# Mutating a nanobody against a polyketide cyclase/dehydrase

The target is a polyketide cyclase/dehydrase from Alphaproteobacteria: MSEQRGADYAVIEIRGDVDRPVGEVWPIVGGFFDLDKWLGVPCVAQSGDGGIGSIRLVGDAIIEPMIGATQYSYTYAQTEGPMAPFFYHGTVACEGRGEARATIVYTLVYDQSSMDAQKRASERTRIEARFGGAIEAMKRAVLA

The starting nanobody, numbered sequentially along its chain: EVQLVESGGGLVQAGGSLRLSCVASGITFGLYYMAWYRQPPGNERDWVATIYDDKTKYADSVKGRFTVSRDNAKNTLYLQMNSLEPEDTATYYCWDWDHRIWGQGTLVTVSS

Computed backbone of the complex, before any changes:
């Protein structure tokens, strides 16, 4: 696009509560290269050890670098894949709910300014279904 | 619920062609990101081709011989396989990223 109006970012947040403390949850769900456990397709290290700057190859076609991390979160971008043109980034996080409980939070952010209303709605539905399924798989793994 | 069903597999001589189909049912939103994988007998599942938006990607071993396409009005993914060789023998599976589901597979056997 030769000109882009002010960005209109979609922010989609999907939450899954678990009756386990964050310190028990994060080691199970927070591995950058463990995405195959939630999606059922290959996820392999293209480079790095899983920290900031690591790159994962997802489904043999999507390239995602990790661009930030905290104790209980990581954020990745997509440099090749269907969302790469939309400045997409995702964050997996685990938030404490007192000492004994936690919430797994998956946040998806992308620029939807080039999409009409129908496309915006269909993308939200698609993304909620995909990452809602991932959150449910993560919850099952924590409680297993 | 959501199902993917592959078809079009069979026995074919080397140099021949087959067209596989993968039909989705029970979906509540359109198909967007789909892929073909294959599992040779006794081996791990290998990626074959991916389609999303207007883009396609192929494993090096199938470039120039295989073409992935789709018809979203029919909720159908296709794999056109030309110039087949014995190493293409495998069960072929389709995968839908957004519904996170695999098909049951269709067997392709390429005889020499």
């Amino acid at each position: 696009m030769s000109e882009q109006r002010g960005a209109d970012y979609a922010v989609i947040e999907i939450r899954g509560d678990v009756d386990r403390p964050v310190g028990e949850v994060w080691p199970i769900v927070g591995g950058f290269f463990d995405l195959d456990k939630w999606l059922g397709v290959p996820c392999v290290a293209q480079s790095g050890d899983g920290g900031i700057g690591s790159i994962r190859l997802v489904g043999d076609a999507i390239i995602e670098p990790m661009i930030g991390a905290t104790q209980y979160s990581y954020t990745y971008a997509q440099t090749e894949g269907p969302m790469a043109p939309f400045f997409y980034h995702g964050t997996v996080a685990c938030e404490g709910r007192g000492e004994a409980r936690a919430t797994i939070v998956y946040t998806l952010v992308y620029d939807q300014s080039s999409m009409d209303a129908q496309k915006r709605a269909s993308e939200r539905t698609r993304i909620e279904a995909r990452f809602g399924g991932a959150i449910e798989a993560m919850k099952r793994a924590v409680l297993a | 619920e959501v199902q993917l069903v592959e078809s079009g597999g069979g026995l074919v001589q080397a140099g021949g062609s087959l067209r596989l189909s993968c039909v989705a049912s029970g979906i509540t939103f359109g198909l967007y990101y789909m892929a073909w994988y294959r599992q040779p007998p006794g081996n791990e599942r290998d990626w074959v081709a991916t389609i999303y938006d207007d883009k396609t990607k192929y494993a090096d071993s199938v470039k120039g011989r295989f073409t992935v396409s789709r018809d979203n009005a029919k909720n159908t993914l296709y794999l056109q396989m030309n110039s087949l060789e014995p190493e293409d023998t495998a069960t072929y599976y389709c995968w839908d990223w957004d519904h996170r589901i695999w098909g049951q597979g269709t067997l392709v056997t390429v005889s020499s």

Every structure and binding outcome here is a computer prediction, not a measurement.

## Step 1: G30P/Y33F

True or false: with G30P/Y33F in CDR1, the nanobody no longer binds as well as the starting design. False; it is predicted to bind better.

Phe33 lies against the target's Ile62 and Pro82 as Tyr33 does, and shedding the hydroxyl may suit that nonpolar patch. Pro30 grazes target Ser122, where glycine has no steady contact, and may stiffen the loop. The binder's Trp97 also leaves target Leu39. We cannot divide the credit, and both mutations enter the parent, the design we build on.

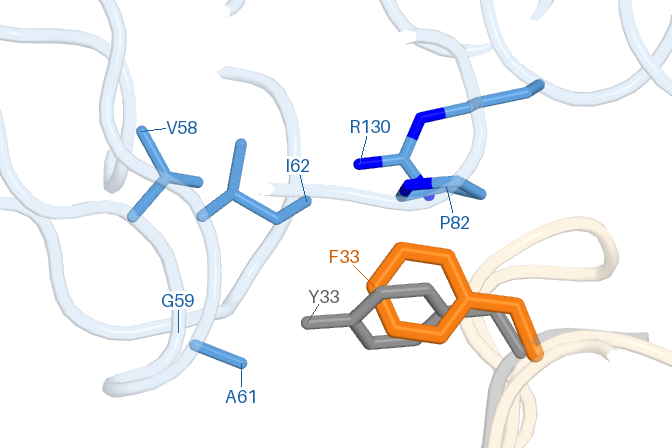
Y33F, with the old side chain gray, the new one orange, and target Val58, Gly59, Ala61, Ile62, Pro82 and Arg130 blue. Dashes in these pictures mark polar contacts in a single prediction; the text goes by what most predictions agree on, which may be fewer bonds.

## Step 2: Y52N

What's the effect of Y52N on predicted binding? Negative.

In CDR2, Tyr52 covers the target's Gly81 and Pro82. Asparagine reaches only Pro82, and the binder's Lys57 loses its hydrogen bond to the backbone of target Ala61. A broad ring probably fits this loop better than a small amide. We keep Tyr52.

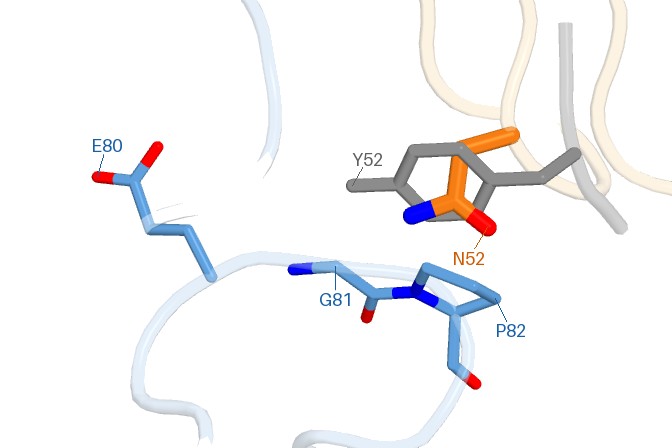
Y52N beside target Glu80, Gly81 and Pro82.

## Step 3: D98E

Does D98E raise predicted binding? It doesn't; it lowers it sharply.

Either acid at this CDR3 position rests on target Arg126 and forms salt bridges with it and Arg130. The mutant even adds contacts elsewhere, so contacts don't explain the drop. Perhaps the extra methylene strains the fit. Asp98 stays.

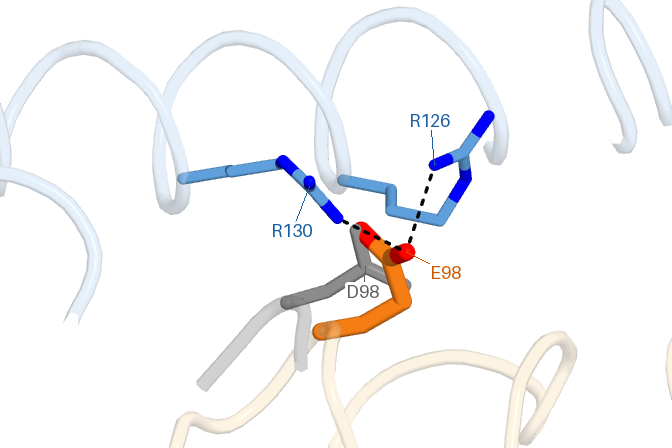
D98E with target Arg126 and Arg130.

## Step 4: K55N

True or false: K55N, in CDR2, leaves the nanobody binding less well than the parent. False; modelled binding improves, and this becomes the parent.

Neither lysine nor asparagine touches the target steadily. In the binder's framework, Tyr37 and Trp102 gain contact with target Val41, while Tyr37 gives up a hydrogen bond to target Asp60. Any benefit seems indirect, and its cause is unclear.

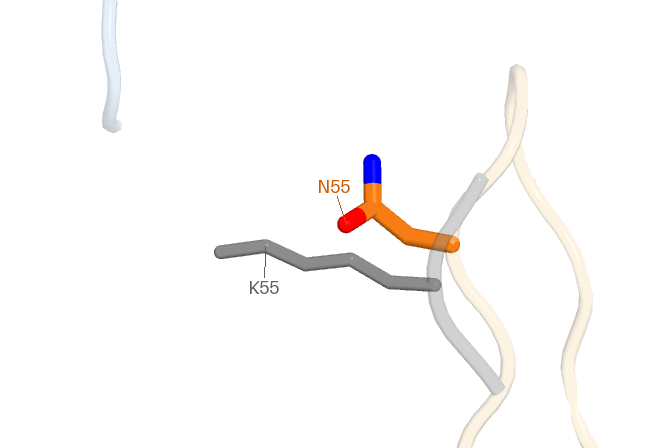
K55N, with no target residue near enough to draw.

## Step 5: F29Y/K57Y

What does F29Y/K57Y do to computed binding? Harm, and a great deal of it.

In CDR1, Phe29 leans on the target's helical Thr125, Arg126 and Ala129; Tyr29 finds no lasting hold. Lys57 has a salt bridge to target Glu80 and a hydrogen bond to the Ala61 backbone, whereas Tyr57 merely brushes Pro82. The binder's Tyr32, Tyr37 and Thr50 lose packing too. Losing the charge pair is a plausible cause, but neither mutation is isolated. The parent stands.

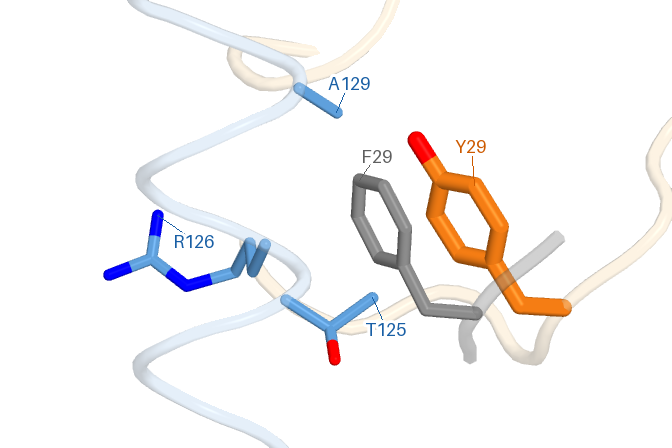
F29Y near target Thr125, Arg126 and Ala129.

## Step 6: R100L

Can you say whether R100L raises binding? In the prediction it does, and Leu100 joins the parent.

Arg100, in CDR3, hydrogen-bonds to the backbone of target Trp38 and Gly133, but sits near the target's positively charged Arg140. Leucine gives up those bonds and nestles against target Leu39, Gly133 and Ala134. Nonpolar packing and relief from repulsion probably outweigh the loss.

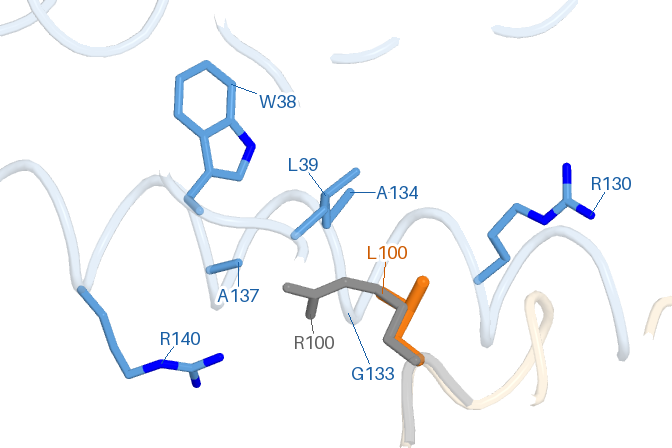
R100L among target Trp38, Leu39, Arg130, Gly133, Ala134, Ala137 and Arg140.

## Step 7: Y52G/D98Y

True or false: with Y52G/D98Y, the nanobody falls short of the parent. True; it is expected to bind far less well.

No reliable bound structure emerges, so we reason from what is removed: the ring over target Gly81 and Pro82, and the charge paired with target Arg126. Both positions have already proved sensitive, and either could be responsible. Neither mutation is kept.

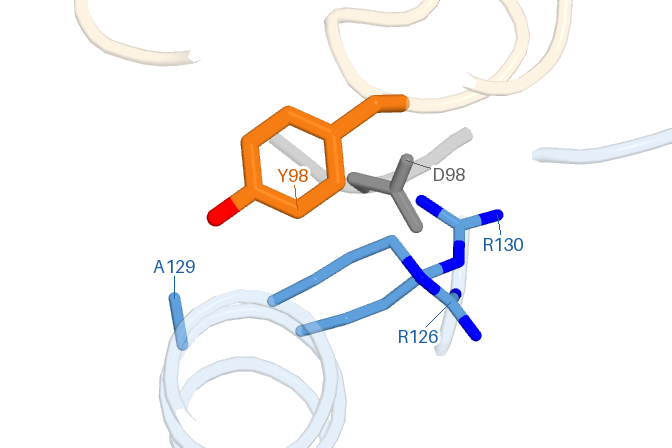
D98Y with target Arg126, Ala129 and Arg130.

## Step 8: L100Q

What's the effect of L100Q on modelled binding? Strongly negative.

Glutamine touches target Arg130 instead of leucine's patch of Leu39, Gly133 and Ala134. The binder's Trp97 loses target Gly59, and its Asp98 and Trp102 lose hydrogen bonds to the target backbone. Since glutamine is also uncharged, leucine's advantage probably involves its nonpolar shape as well as its neutrality. Leu100 remains.

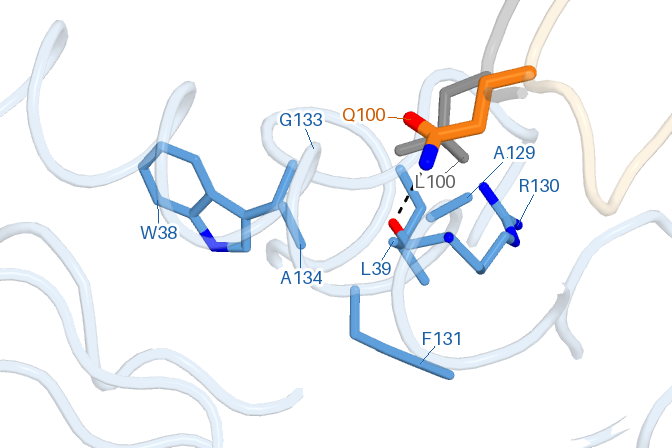
L100Q among target Trp38, Leu39, Ala129, Arg130, Phe131, Gly133 and Ala134.

## Step 9: F33E/D98E

Would F33E/D98E raise binding? No; predicted binding falls steeply, and the parent is unchanged.

The mutant cannot be placed on the target with confidence. In the parent, Phe33 meets target Ile62, Pro82 and Arg130, and Asp98 pairs with target Arg126. A charge may be unwelcome in the ring's place, but D98E alone is very costly in step 3, so F33E's share is unknown.

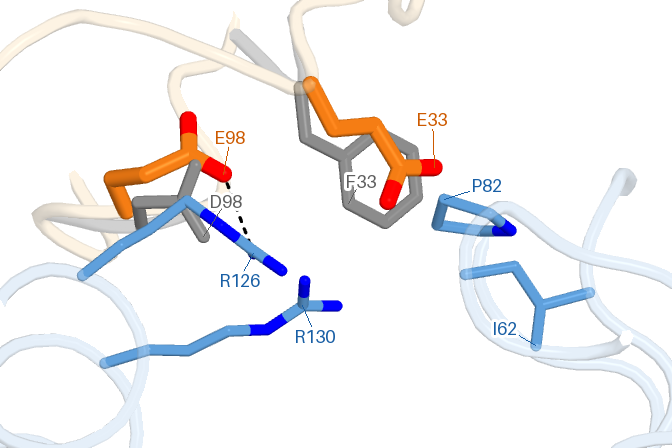
F33E/D98E with target Ile62, Pro82, Arg126 and Arg130.

## Step 10: F29Q

True or false: F29Q weakens binding relative to the parent. False; it is predicted to bind about as well.

Of phenylalanine's packing along the target helix, glutamine keeps only Thr125, but it adds hydrogen bonds to the backbone of Ser122 and Arg126. Either the exchange is even or this position contributes little. With no gain, we keep Phe29.

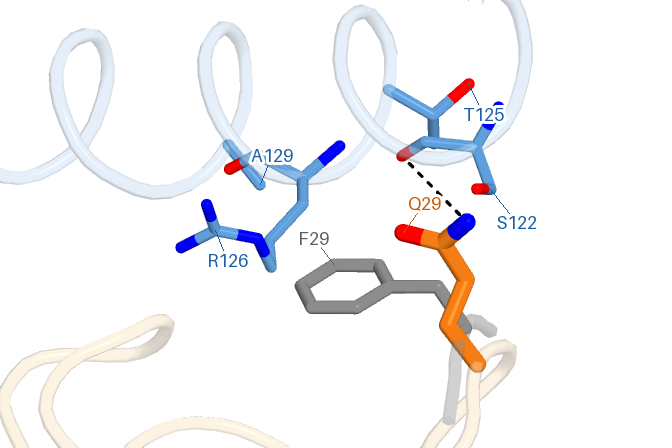
F29Q beside target Ser122, Thr125, Arg126 and Ala129.

## Step 11: Y52D/L100K

How would you sum up the effect of Y52D/L100K on computed binding? Very negative.

There is no trustworthy arrangement of the complex to inspect. Aspartate removes the ring from target Gly81 and Pro82 and may repel nearby Glu80. Lysine replaces leucine's nonpolar surface with a charge that may clash with target Arg140. These possibilities cannot be separated, and both mutations are dropped.

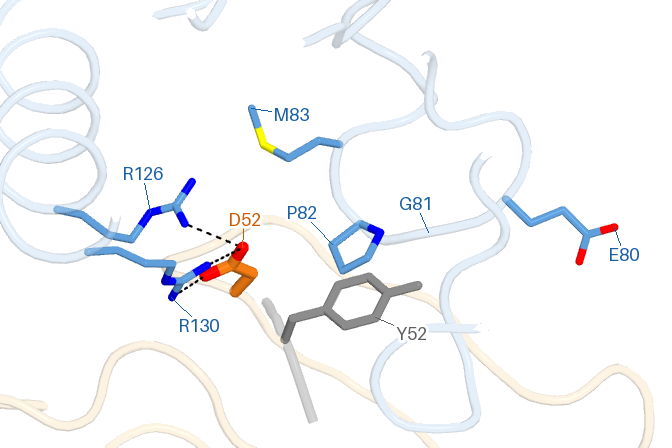
Y52D among target Glu80, Gly81, Pro82, Met83, Arg126 and Arg130.

## Step 12: F29E

Does F29E raise binding? It doesn't; predicted binding is essentially flat.

Glutamate retains contact with target Thr125, loses Arg126 and Ala129, and makes no salt bridge. It also lacks glutamine's hydrogen bonds, which suggests that the ring's packing needs little compensation. The parent carries on.

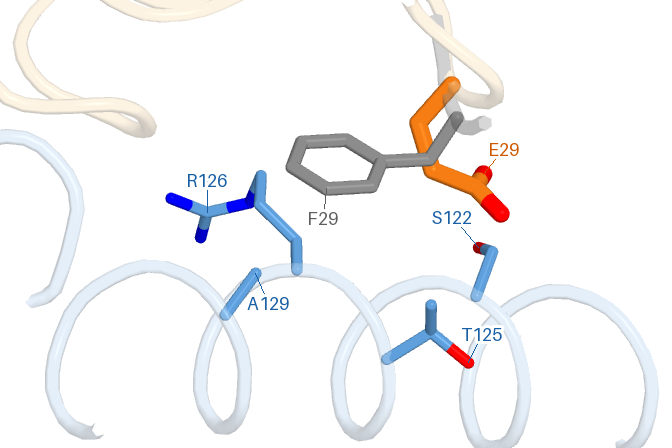
F29E near target Ser122, Thr125, Arg126 and Ala129.

## Step 13: F29G

True or false: with F29G, the nanobody no longer matches the parent. False; computed binding is about the same.

Glycine has no steady contact with the target helix, and the binder's Trp97, Asp98 and Leu100 shed some contacts too. Phe29 thus appears dispensable despite sitting at the interface. It stays, since removing it brings no gain.

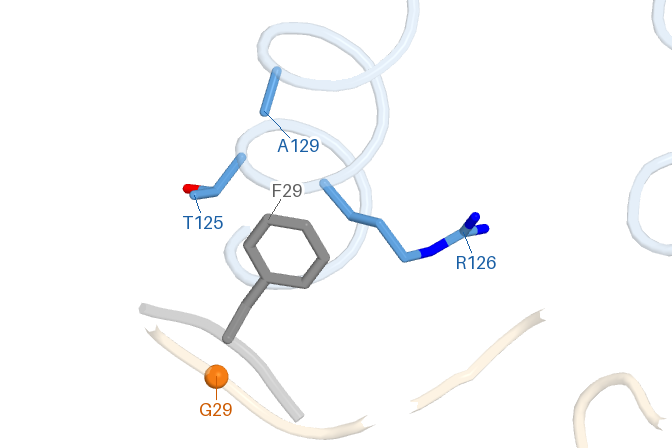
F29G with target Thr125, Arg126 and Ala129.

## Step 14: F29D/K57N

A verdict on the effect of F29D/K57N on predicted binding? Negative.

Neither new residue holds on to the target, so Phe29's helix contacts vanish along with Lys57's bonds to target Glu80 and Ala61. Because position 29 tolerates glutamate and glycine, losing Lys57 is the likelier cause, though it is never mutated alone. We keep the parent.

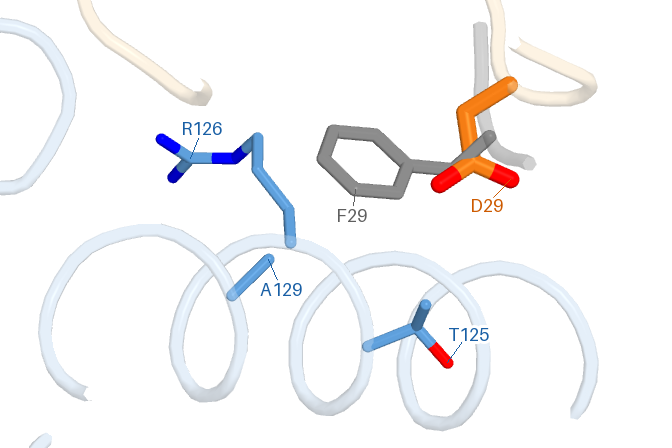
F29D beside target Thr125, Arg126 and Ala129.

## Step 15: Y52P

Will Y52P raise binding? No; it lowers modelled binding greatly.

Proline loses the tyrosine's contacts with target Gly81 and Pro82 and may distort CDR2. A new salt bridge between the binder's Asp53 and target Lys119 does not make up the difference. Tyr52 is retained.

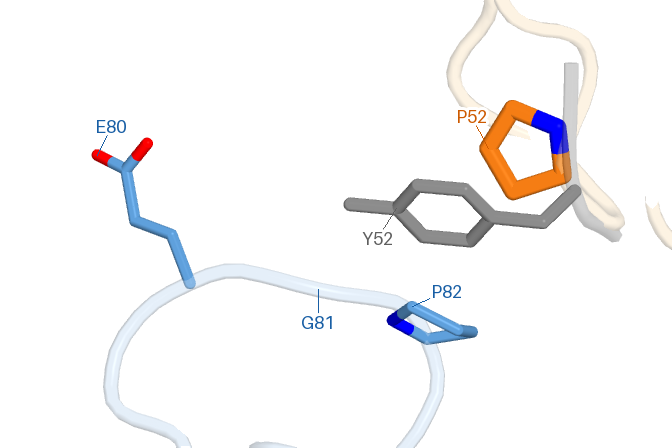
Y52P near target Glu80, Gly81 and Pro82.

## Step 16: W97S

True or false: W97S binds less well than the parent. True, by a wide predicted margin.

In CDR3, Trp97 spans target Val41, Val58, Gly59, Ile62 and Arg130. Serine offers hydrogen bonds to Arg130 but probably leaves this largely nonpolar surface uncovered. The binder's Tyr37, Asp98 and Leu100 lose contacts as well. Trp97 stays.

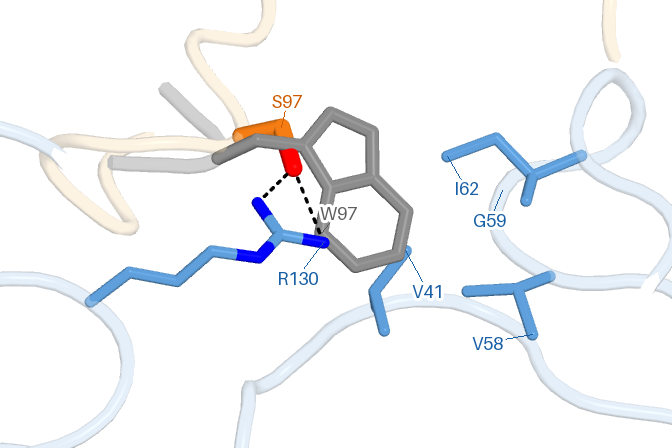
W97S among target Val41, Val58, Gly59, Ile62 and Arg130.

## What does this target want?

The best design carries G30P/Y33F/K55N/R100L and is predicted to bind far better than the start, with a confidently modelled interface.

Its sequence: EVQLVESGGGLVQAGGSLRLSCVASGITFPLYFMAWYRQPPGNERDWVATIYDDNTKYADSVKGRFTVSRDNAKNTLYLQMNSLEPEDTATYYCWDWDHLIWGQGTLVTVSS

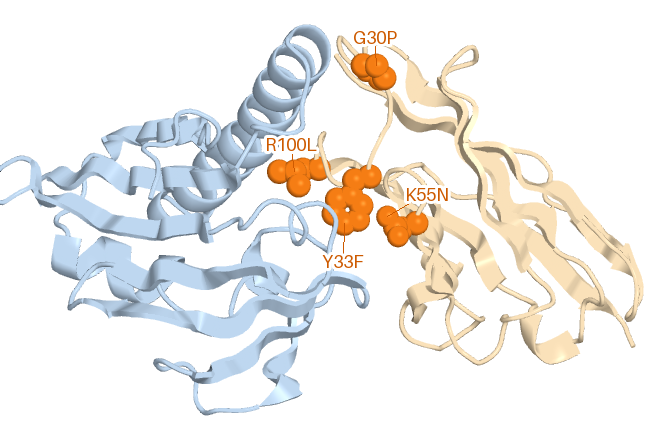
The final complex, with the target pale blue, the binder pale orange and the mutated side chains as orange spheres.

The predictions favor nonpolar bulk in CDR3: Trp97 over the target's Val41, Val58 and Ile62, and Leu100 against its Leu39, Gly133 and Ala134. Around target Pro82 they favor aromatic rings, Tyr52 and, less certainly, Phe33. They also favor well-placed charges: the short acid Asp98 at target Arg126, and probably Lys57 at target Glu80.

Asn55 helps without steady contact, while Pro30 is tested only alongside Phe33. Position 29 accepts glutamine, glutamate or glycine with little change. The predictions warn against replacing Tyr52 or Trp97 with small residues, lengthening Asp98, or putting a polar or positive side chain at position 100.